The target is a DUF2000 domain-containing protein from Paenibacillus durus: MKVAIVIDKELPIGFAANTAAVLGVSLGNLASEIIGPDVKDADERIHRGITSKSIPILGGTKEQLKIIREKLNGEEFADLIFVDFSQIAQKSLDYATYTHKLQQTPGEDIEYLGCALYGPEKKIKHLTGSIGLLR

The starting design is a 73-residue minibinder: SEEEENEILPDGATRKGRRINKKNKKEDMLEFRKQAKKIKDPEAREDFMYGAAQQLKAHYDEDFDDAMAFLSQ

Co-folded model of the target and the binder:
């Protein structure tokens, strides 16, 4: 089982970081097995568990993100856990606005800024293997 | 042929995808090395190289120690 996060490589660093953080919050809830146990330091202080899995951050294009998201609708990838983050989500000031705008938008018109994936290594490589690291 | 280029291989990649992956790996490694050279503080440079090597390992299956050696060139 592998994790990958694809981010629109044209995003300014702050927006890219925010997109990755939002995706990570949702992914951690959907696949809590990713999170390791709490850890004590030498002073017996508790540090909350973080990811136990490597998370490569990939720099994709809007077109690559759209292709990935469309493939995720198919049965071939039905065993993947995924989260998307769209331009609509970024531009919405609250969840009610986000919900309403998304309900009015055909799937083919959605522009994605990021996608987080969790699943079998071969399927992650199929979807993301041709995408480079975010730099 | 196009059929051969789109064939899904045992690791889950297509032949085209595998070729692009190899190209991207070289480009990412070279760019990370370039970025590391711009960092003057040796401790900060080591920290950068460590993070970059972890990403190369995670995405490209690059050996961590080999990545560190490459980035220090």
């Amino acid at each position: 089982m592998k994790v990958a996060i694809v981010i629109d490589k044209e995003l300014p660093i702050g927006f890219a970081a925010n997109t990755a953080a939002v995706l990570g919050v949702s992914l951690g809830n959907l696949a809590s097995e990713i999170i390791g146990p709490d850890v004590k330091d030498a002073d017996e202080r508790i540090h909350r568990g973080i990811t136990s899995k490597s998370i490569p951050i990939l720099g994709g294009t809007k077109e690559q993100l759209k292709i990935i998201r469309e493939k995720l609708n198919g049965e071939e990838f039905a065993d993947l856990i995924f989260v998307d983050f769209s331009q609509i989500a970024q531009k919405s000031l609250d969840y009610a606005t986000y919900t309403h705008k998304l309900q009015q938008t055909p799937g083919e018109d959605i522009e994605y800024l990021g996608c987080a994936l969790y699943g079998p290594e071969k399927k992650i490589k199929h979807l993301t293997g041709s995408i480079g690291l975010l730099r | 042929s196009e059929e051969e280029e789109n064939e899904i291989l045992p690791d889950g990649a297509t032949r085209k995808g595998r070729r692009i992956n190899k190209k991207n790996k070289k480009e990412d490694m070279l760019e990370f090395r370039k970025q590391a050279k711009k960092i003057k503080d040796p401790e900060a440079r080591e920290d950068f190289m460590y993070g970059a090597a972890q990403q190369l390992k995670a995405h490209y299956d690059e050996d961590f120690d080999d990545a560190m050696a490459f980035l220090s060139q």

The site combines the target's Ser54 to Leu58, a helical patch including Lys125 and His126, and a terminal loop running from Gly129 to Arg135. All structures and binding effects here come from computation, not experiment. Each mutant carries swaps in the binder and is compared with the template, the best design so far.

The binder's Tyr60, in helix 3, packs against target Leu133. Its loop neighbour Asp61 forms a salt bridge with target Lys125 but lies near the like-charged Glu121. Would Y60W+D61K make the binder better? Probably not; it looks worse. No reliable pose emerges. A bulkier ring or a positive charge facing Lys125 could be responsible.

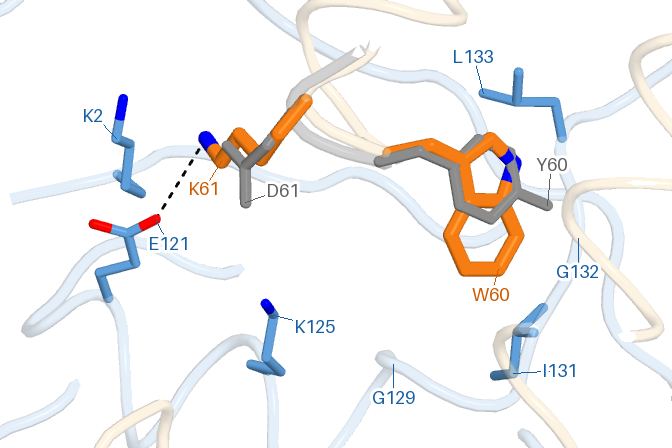
Y60W+D61K near target Glu121, Lys125 and Leu133, with old side chains gray, new ones orange and target residues blue. Here and below, any dashes link polar atoms that lie close in one sampled model; the text goes by what most predictions agree on, which may be fewer bonds.

If Y60M+D61I, replacing the same ring and acid, were the only difference from the template, would predicted binding remain the same? No, it would fall sharply. The pose is again uncertain. Methionine lacks the flat ring and isoleucine cannot form a salt bridge, and either might matter.

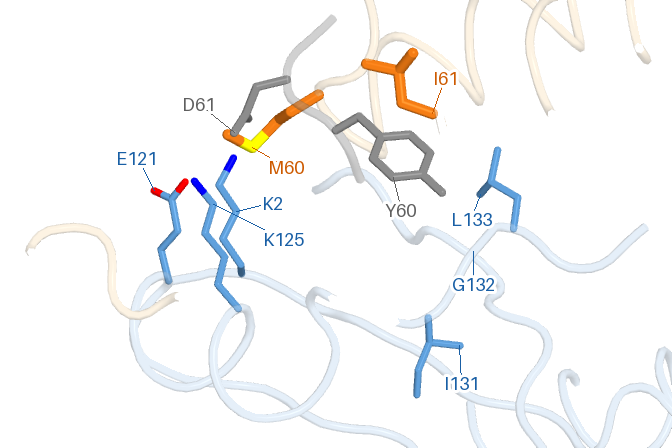
Y60M+D61I near target Glu121, Lys125 and Leu133.

In binder helix 2, Asn24 hydrogen-bonds to the backbone of target Ser130 and rests on Gly132. Which way does predicted binding move with N24M+Y60R, which also replaces the tyrosine against Leu133? Downward, with no dependable pose. Losing the amide may hurt, as may putting a charge beside a leucine.

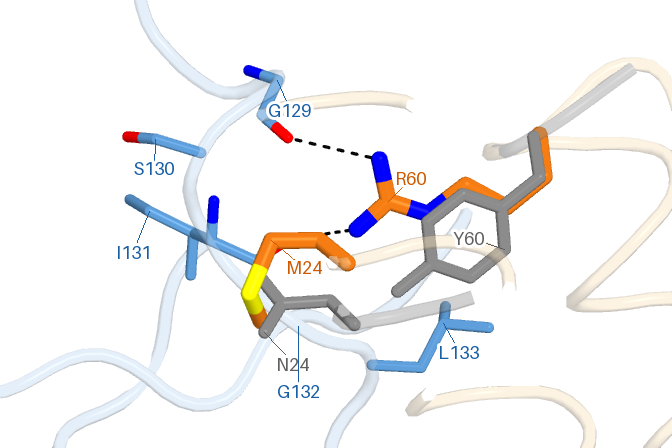
N24M+Y60R beside the target's Gly129 to Leu133.

The binder's loop residue Asp11 only grazes target Lys122 and Lys125. Say we engineer D11E+Y60I, again replacing the ring on Leu133: gain, loss or no real change? A large predicted loss, and the binder's placement is unresolved. The mildness of D11E makes Y60I the likelier cause, though Tyr60 is never swapped alone.

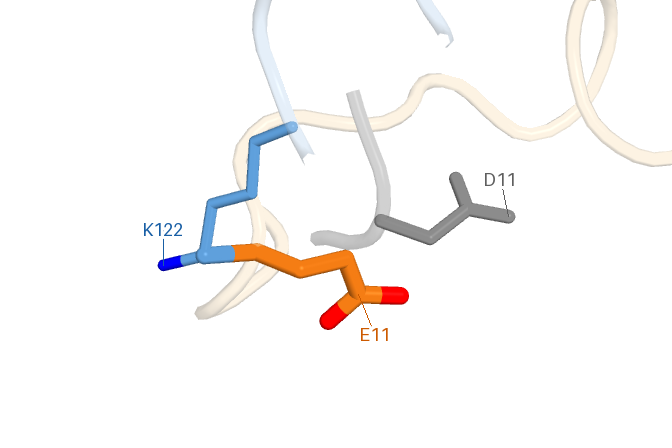
D11E near target Lys122.

Ala13, in the same binder loop, has no lasting contact with the target. Would A13M improve the binder? Probably, yes, and by a wide margin. Met13 packs against target Lys125 and Gly129. Its long, flexible side chain seems to cover surface that alanine cannot reach, including the lysine's hydrocarbon stem. This mutant becomes the template.

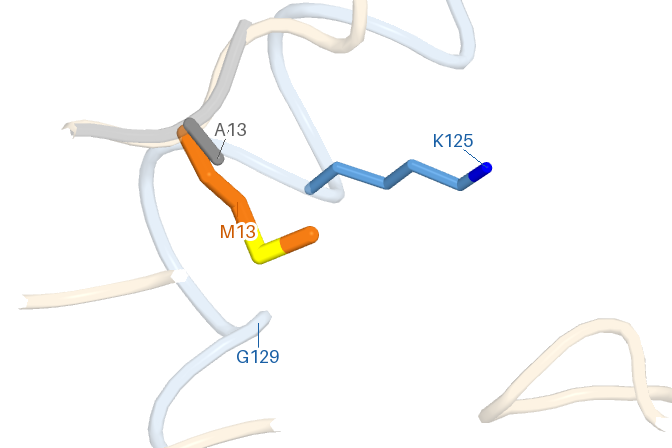
A13M with target Lys125 and Gly129.

Ile20 of binder helix 2 leans on target Ser130. With I20E as the only difference, would predicted binding stay the same? Yes, roughly. Glu20 still packs on the serine, suggesting that this contact tolerates a charged side chain. The template stays.

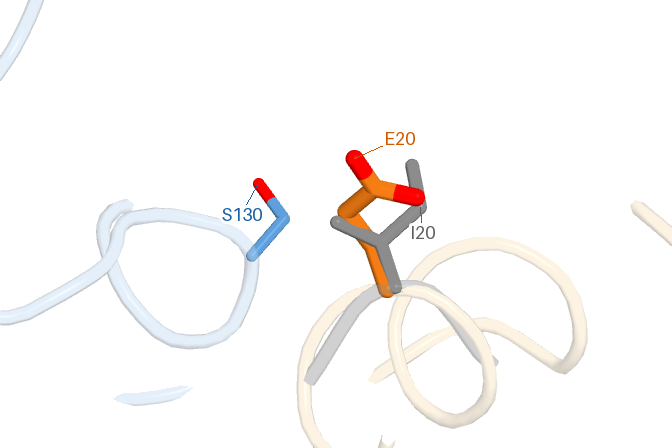
I20E beside target Ser130.

The binder's Gly17, in helix 2, just brushes target Gly129 and Ser130, while Ala44, in helix 3, makes no steady contact. In which direction does G17D+A44L shift predicted binding? Upward. Asp17 packs on Ser130, Leu44 stays off the interface, and binder His59 loses a contact with target Pro56. The added packing may help, or both swaps may steady their helices, so neither gets sole credit. Both join the template.

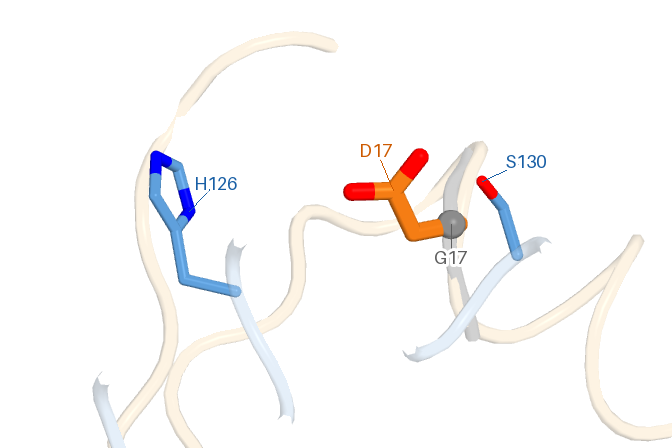
G17D near target His126 and Ser130.

His59, in binder helix 3, packs on target Leu58 and Leu133 and hydrogen-bonds to the backbone of Ile131. Say we make I20N+H59F, also replacing the isoleucine on Ser130: gain, loss or neither? A large predicted loss. Asn20 and Asp17 now hydrogen-bond to Ser130, and Phe59 touches target Pro56, Leu58, Thr128, Ile131 and Leu133. However, the histidine's hydrogen bond is gone, Asp17 no longer packs on Ser130, and binder Leu56 leaves Leu133. Since position 20 tolerates glutamate, H59F is the stronger suspect, though unproven.

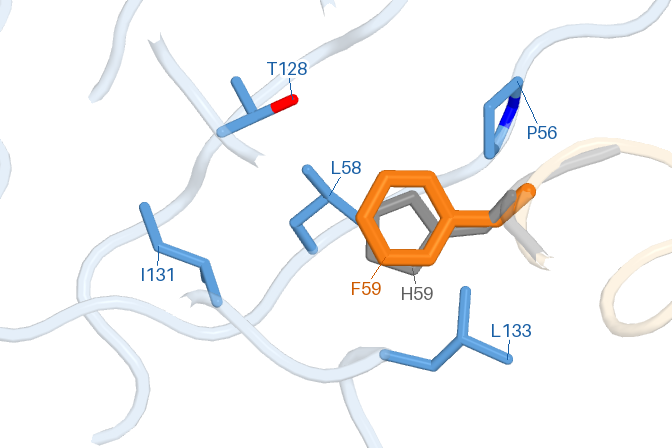
H59F among target Pro56, Leu58, Thr128, Ile131 and Leu133.

The template's Met13 lies against target Lys125 and Gly129. Would M13I be an improvement? Probably not; it looks worse. Ile13 reaches only Gly129, and the binder's Ile8 and Gly12 lose their hold on target His126. A shorter, branched side chain apparently misses the lysine and unsettles the loop.

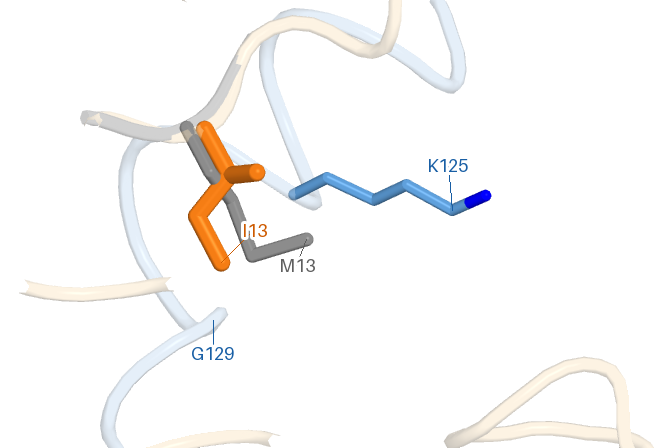
M13I with target Lys125 and Gly129.

Glu43, in binder helix 3, has no regular partner on the target. If E43K were the sole change, would predicted binding hold steady? Yes, about the same. Lys43 finds no partner either, which probably explains why reversing the charge matters so little. The swap is not kept.

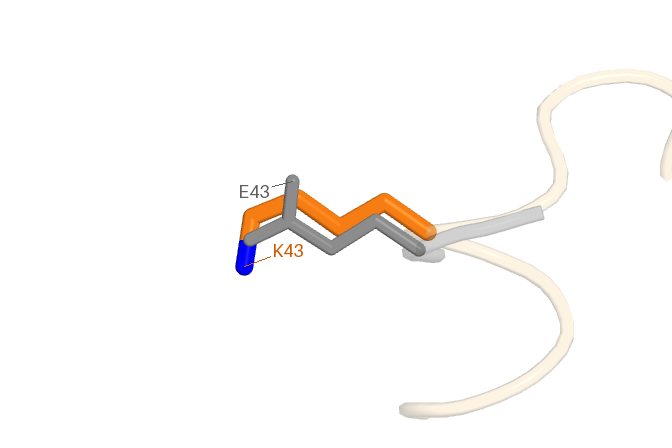
E43K, with no target residue close enough to draw.

The template's Asp17 packs on target Ser130. Which way does D17V move predicted binding? Downward. Val17 touches both Gly129 and Ser130, but binder Met13 loses its contact with Gly129. The branched valine may displace the methionine, or suit this polar spot less well than aspartate.

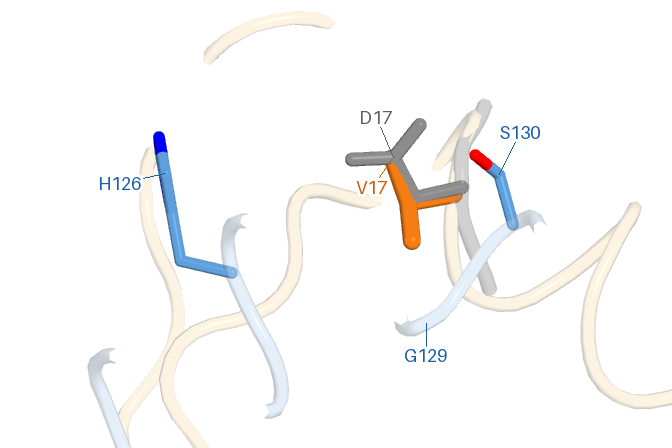
D17V near target His126, Gly129 and Ser130.

Leu56, in binder helix 3, packs against target Leu133. Say we introduce L56Q: gain, loss or no real change? A large predicted loss. Gln56 still touches Leu133, and binder His59 regains target Pro56, so the contacts alone do not explain it. A polar amide is probably costly to bury in this hydrophobic spot.

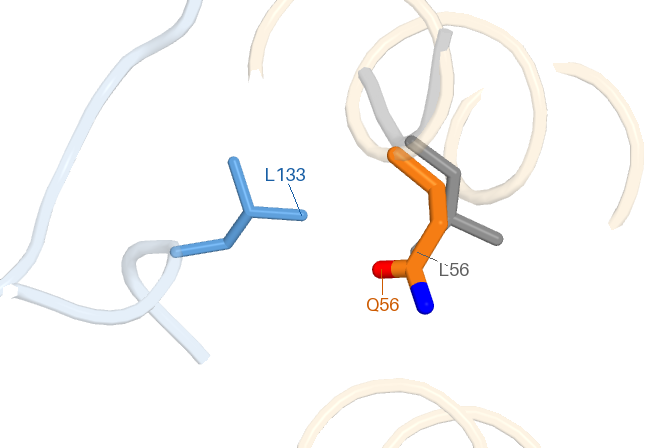
L56Q against target Leu133.

Would L56D, replacing that same leucine on target Leu133, make the binder better? Probably not; it looks far worse. No trustworthy pose is found. Burying a charge is generally harder still than burying an amide, and both mutants suggest that this position needs a nonpolar side chain.

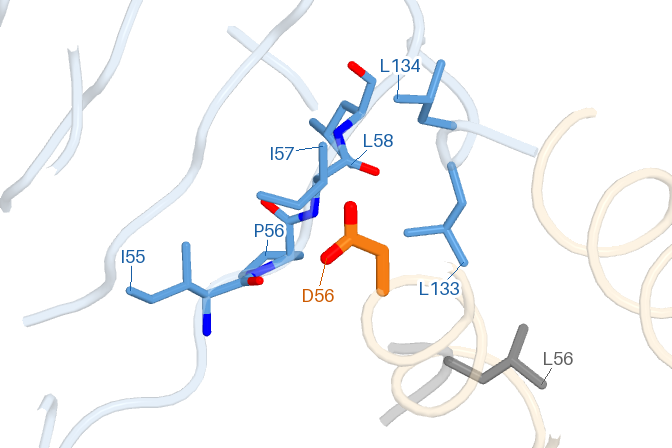
L56D laid onto the template's pose, near target Ile55 to Leu58, Leu133 and Leu134.

In binder helix 2, Asp17 touches target Ser130, and Phe32 packs on Leu133 and Arg135. If D17E+F32M were the only difference, would predicted binding be unchanged? No, it would decrease. Glu17 keeps the serine contact and binder His59 picks up target Pro56, but Met32 leaves Arg135 and hardly reaches Leu133. The missing ring is a plausible cause, although D17E may contribute.

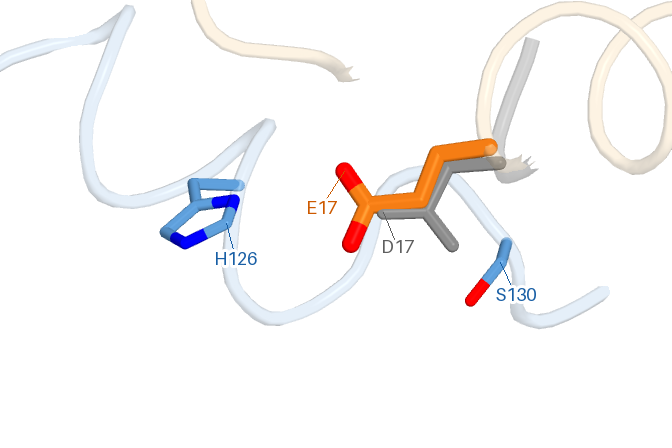
D17E near target His126 and Ser130.

Glu5, in binder helix 1, makes no consistent target contact. In which direction does E5D take predicted binding? Neither, to any real extent. Asp5 keeps the charge and also stays off the interface, so little seems to be at stake. The template stands.

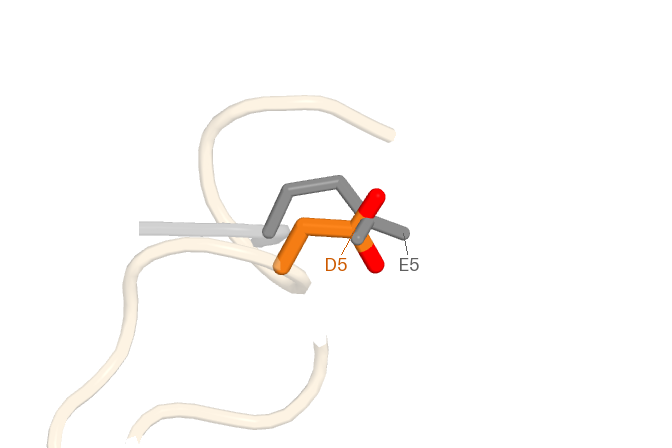
E5D, with no target residue in drawing range.

Ala69 and Ser72, in binder helix 4, also lack steady target contacts. Say we build A69K+S72G: gain, loss or neither? No real change is predicted. Neither new residue engages the target, likely because this helix lies outside the interface. The pair is not carried forward.

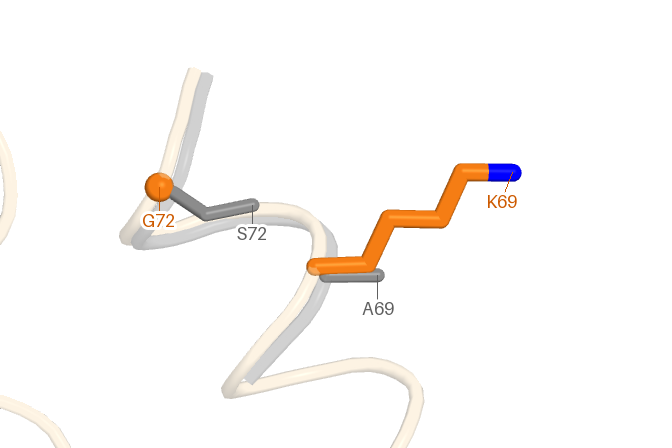
A69K+S72G, with no target residue near enough to show.

Would S72G alone, at that non-contacting serine, improve the binder? Probably not; it looks unchanged. Gly72 makes no contact, and extra flexibility so near the chain's end presumably costs little. This also suggests that A69K is close to neutral.

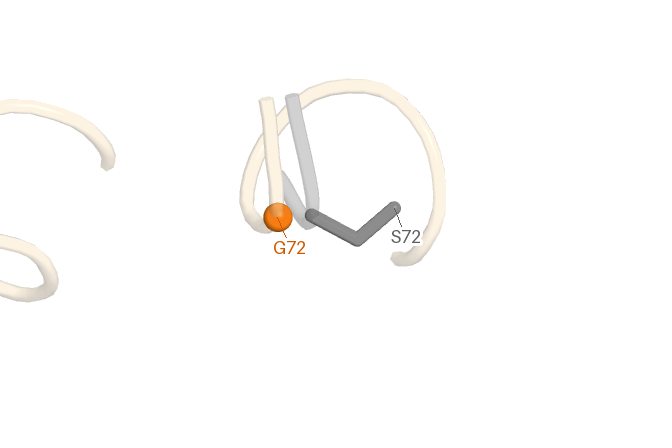
S72G, with no target residue close enough to draw.

Glu31, in binder helix 2, packs on target Arg135. With E31D as the only difference, would predicted binding remain the same? Yes, more or less. Asp31 keeps the packing and adds a salt bridge to Arg135, and binder Asp28 now packs there too. The gain may be negligible because Asp28 already pairs with that charge. The template is retained.

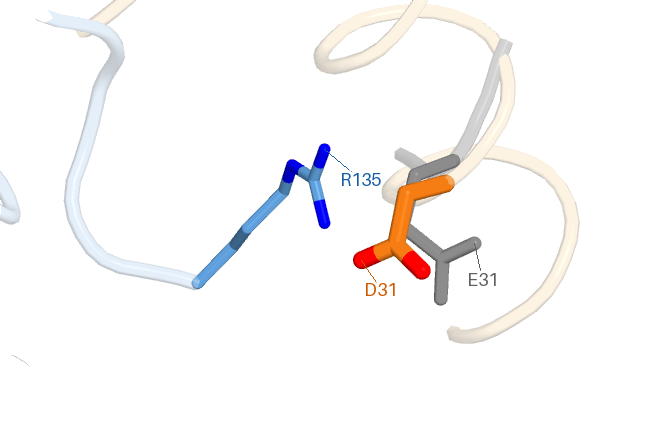
E31D beside target Arg135.

The best design overall carries A13M+G17D+A44L and is predicted to bind far better than the start, with a confidently modelled interface: SEEEENEILPDGMTRKDRRINKKNKKEDMLEFRKQAKKIKDPELREDFMYGAAQQLKAHYDEDFDDAMAFLSQ

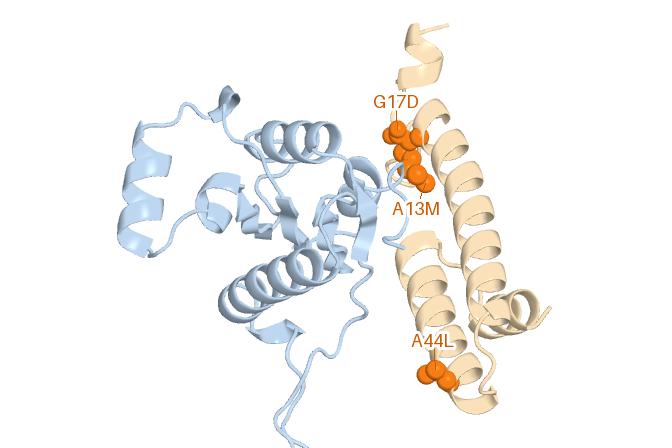
The final complex, with the target pale blue, the binder pale orange and side chains that differ from the start as orange spheres.

For this target, the predictions favor a hydrophobic cluster around Leu133. Binder Leu56 has the clearest support, with Phe32 and Tyr60 implicated only through paired swaps. They also favor a long, unbranched nonpolar residue at binder position 13, where methionine covers target Lys125 and Gly129, and aspartate over valine at position 17, beside Ser130.

The modelled interface also relies on the binder's Asn21, Asn24, Asp28, Gln55 and His59 hydrogen-bonding to the target's backbone, and on Asp28 and Asp61 pairing with target Arg135 and Lys125, although none of these is tested alone. Binder positions 5, 20, 31, 43, 69 and 72 appear more forgiving. The predictions argue against polar residues at 56, branched replacements at 13 or 17, and trading a backbone hydrogen bond for extra packing.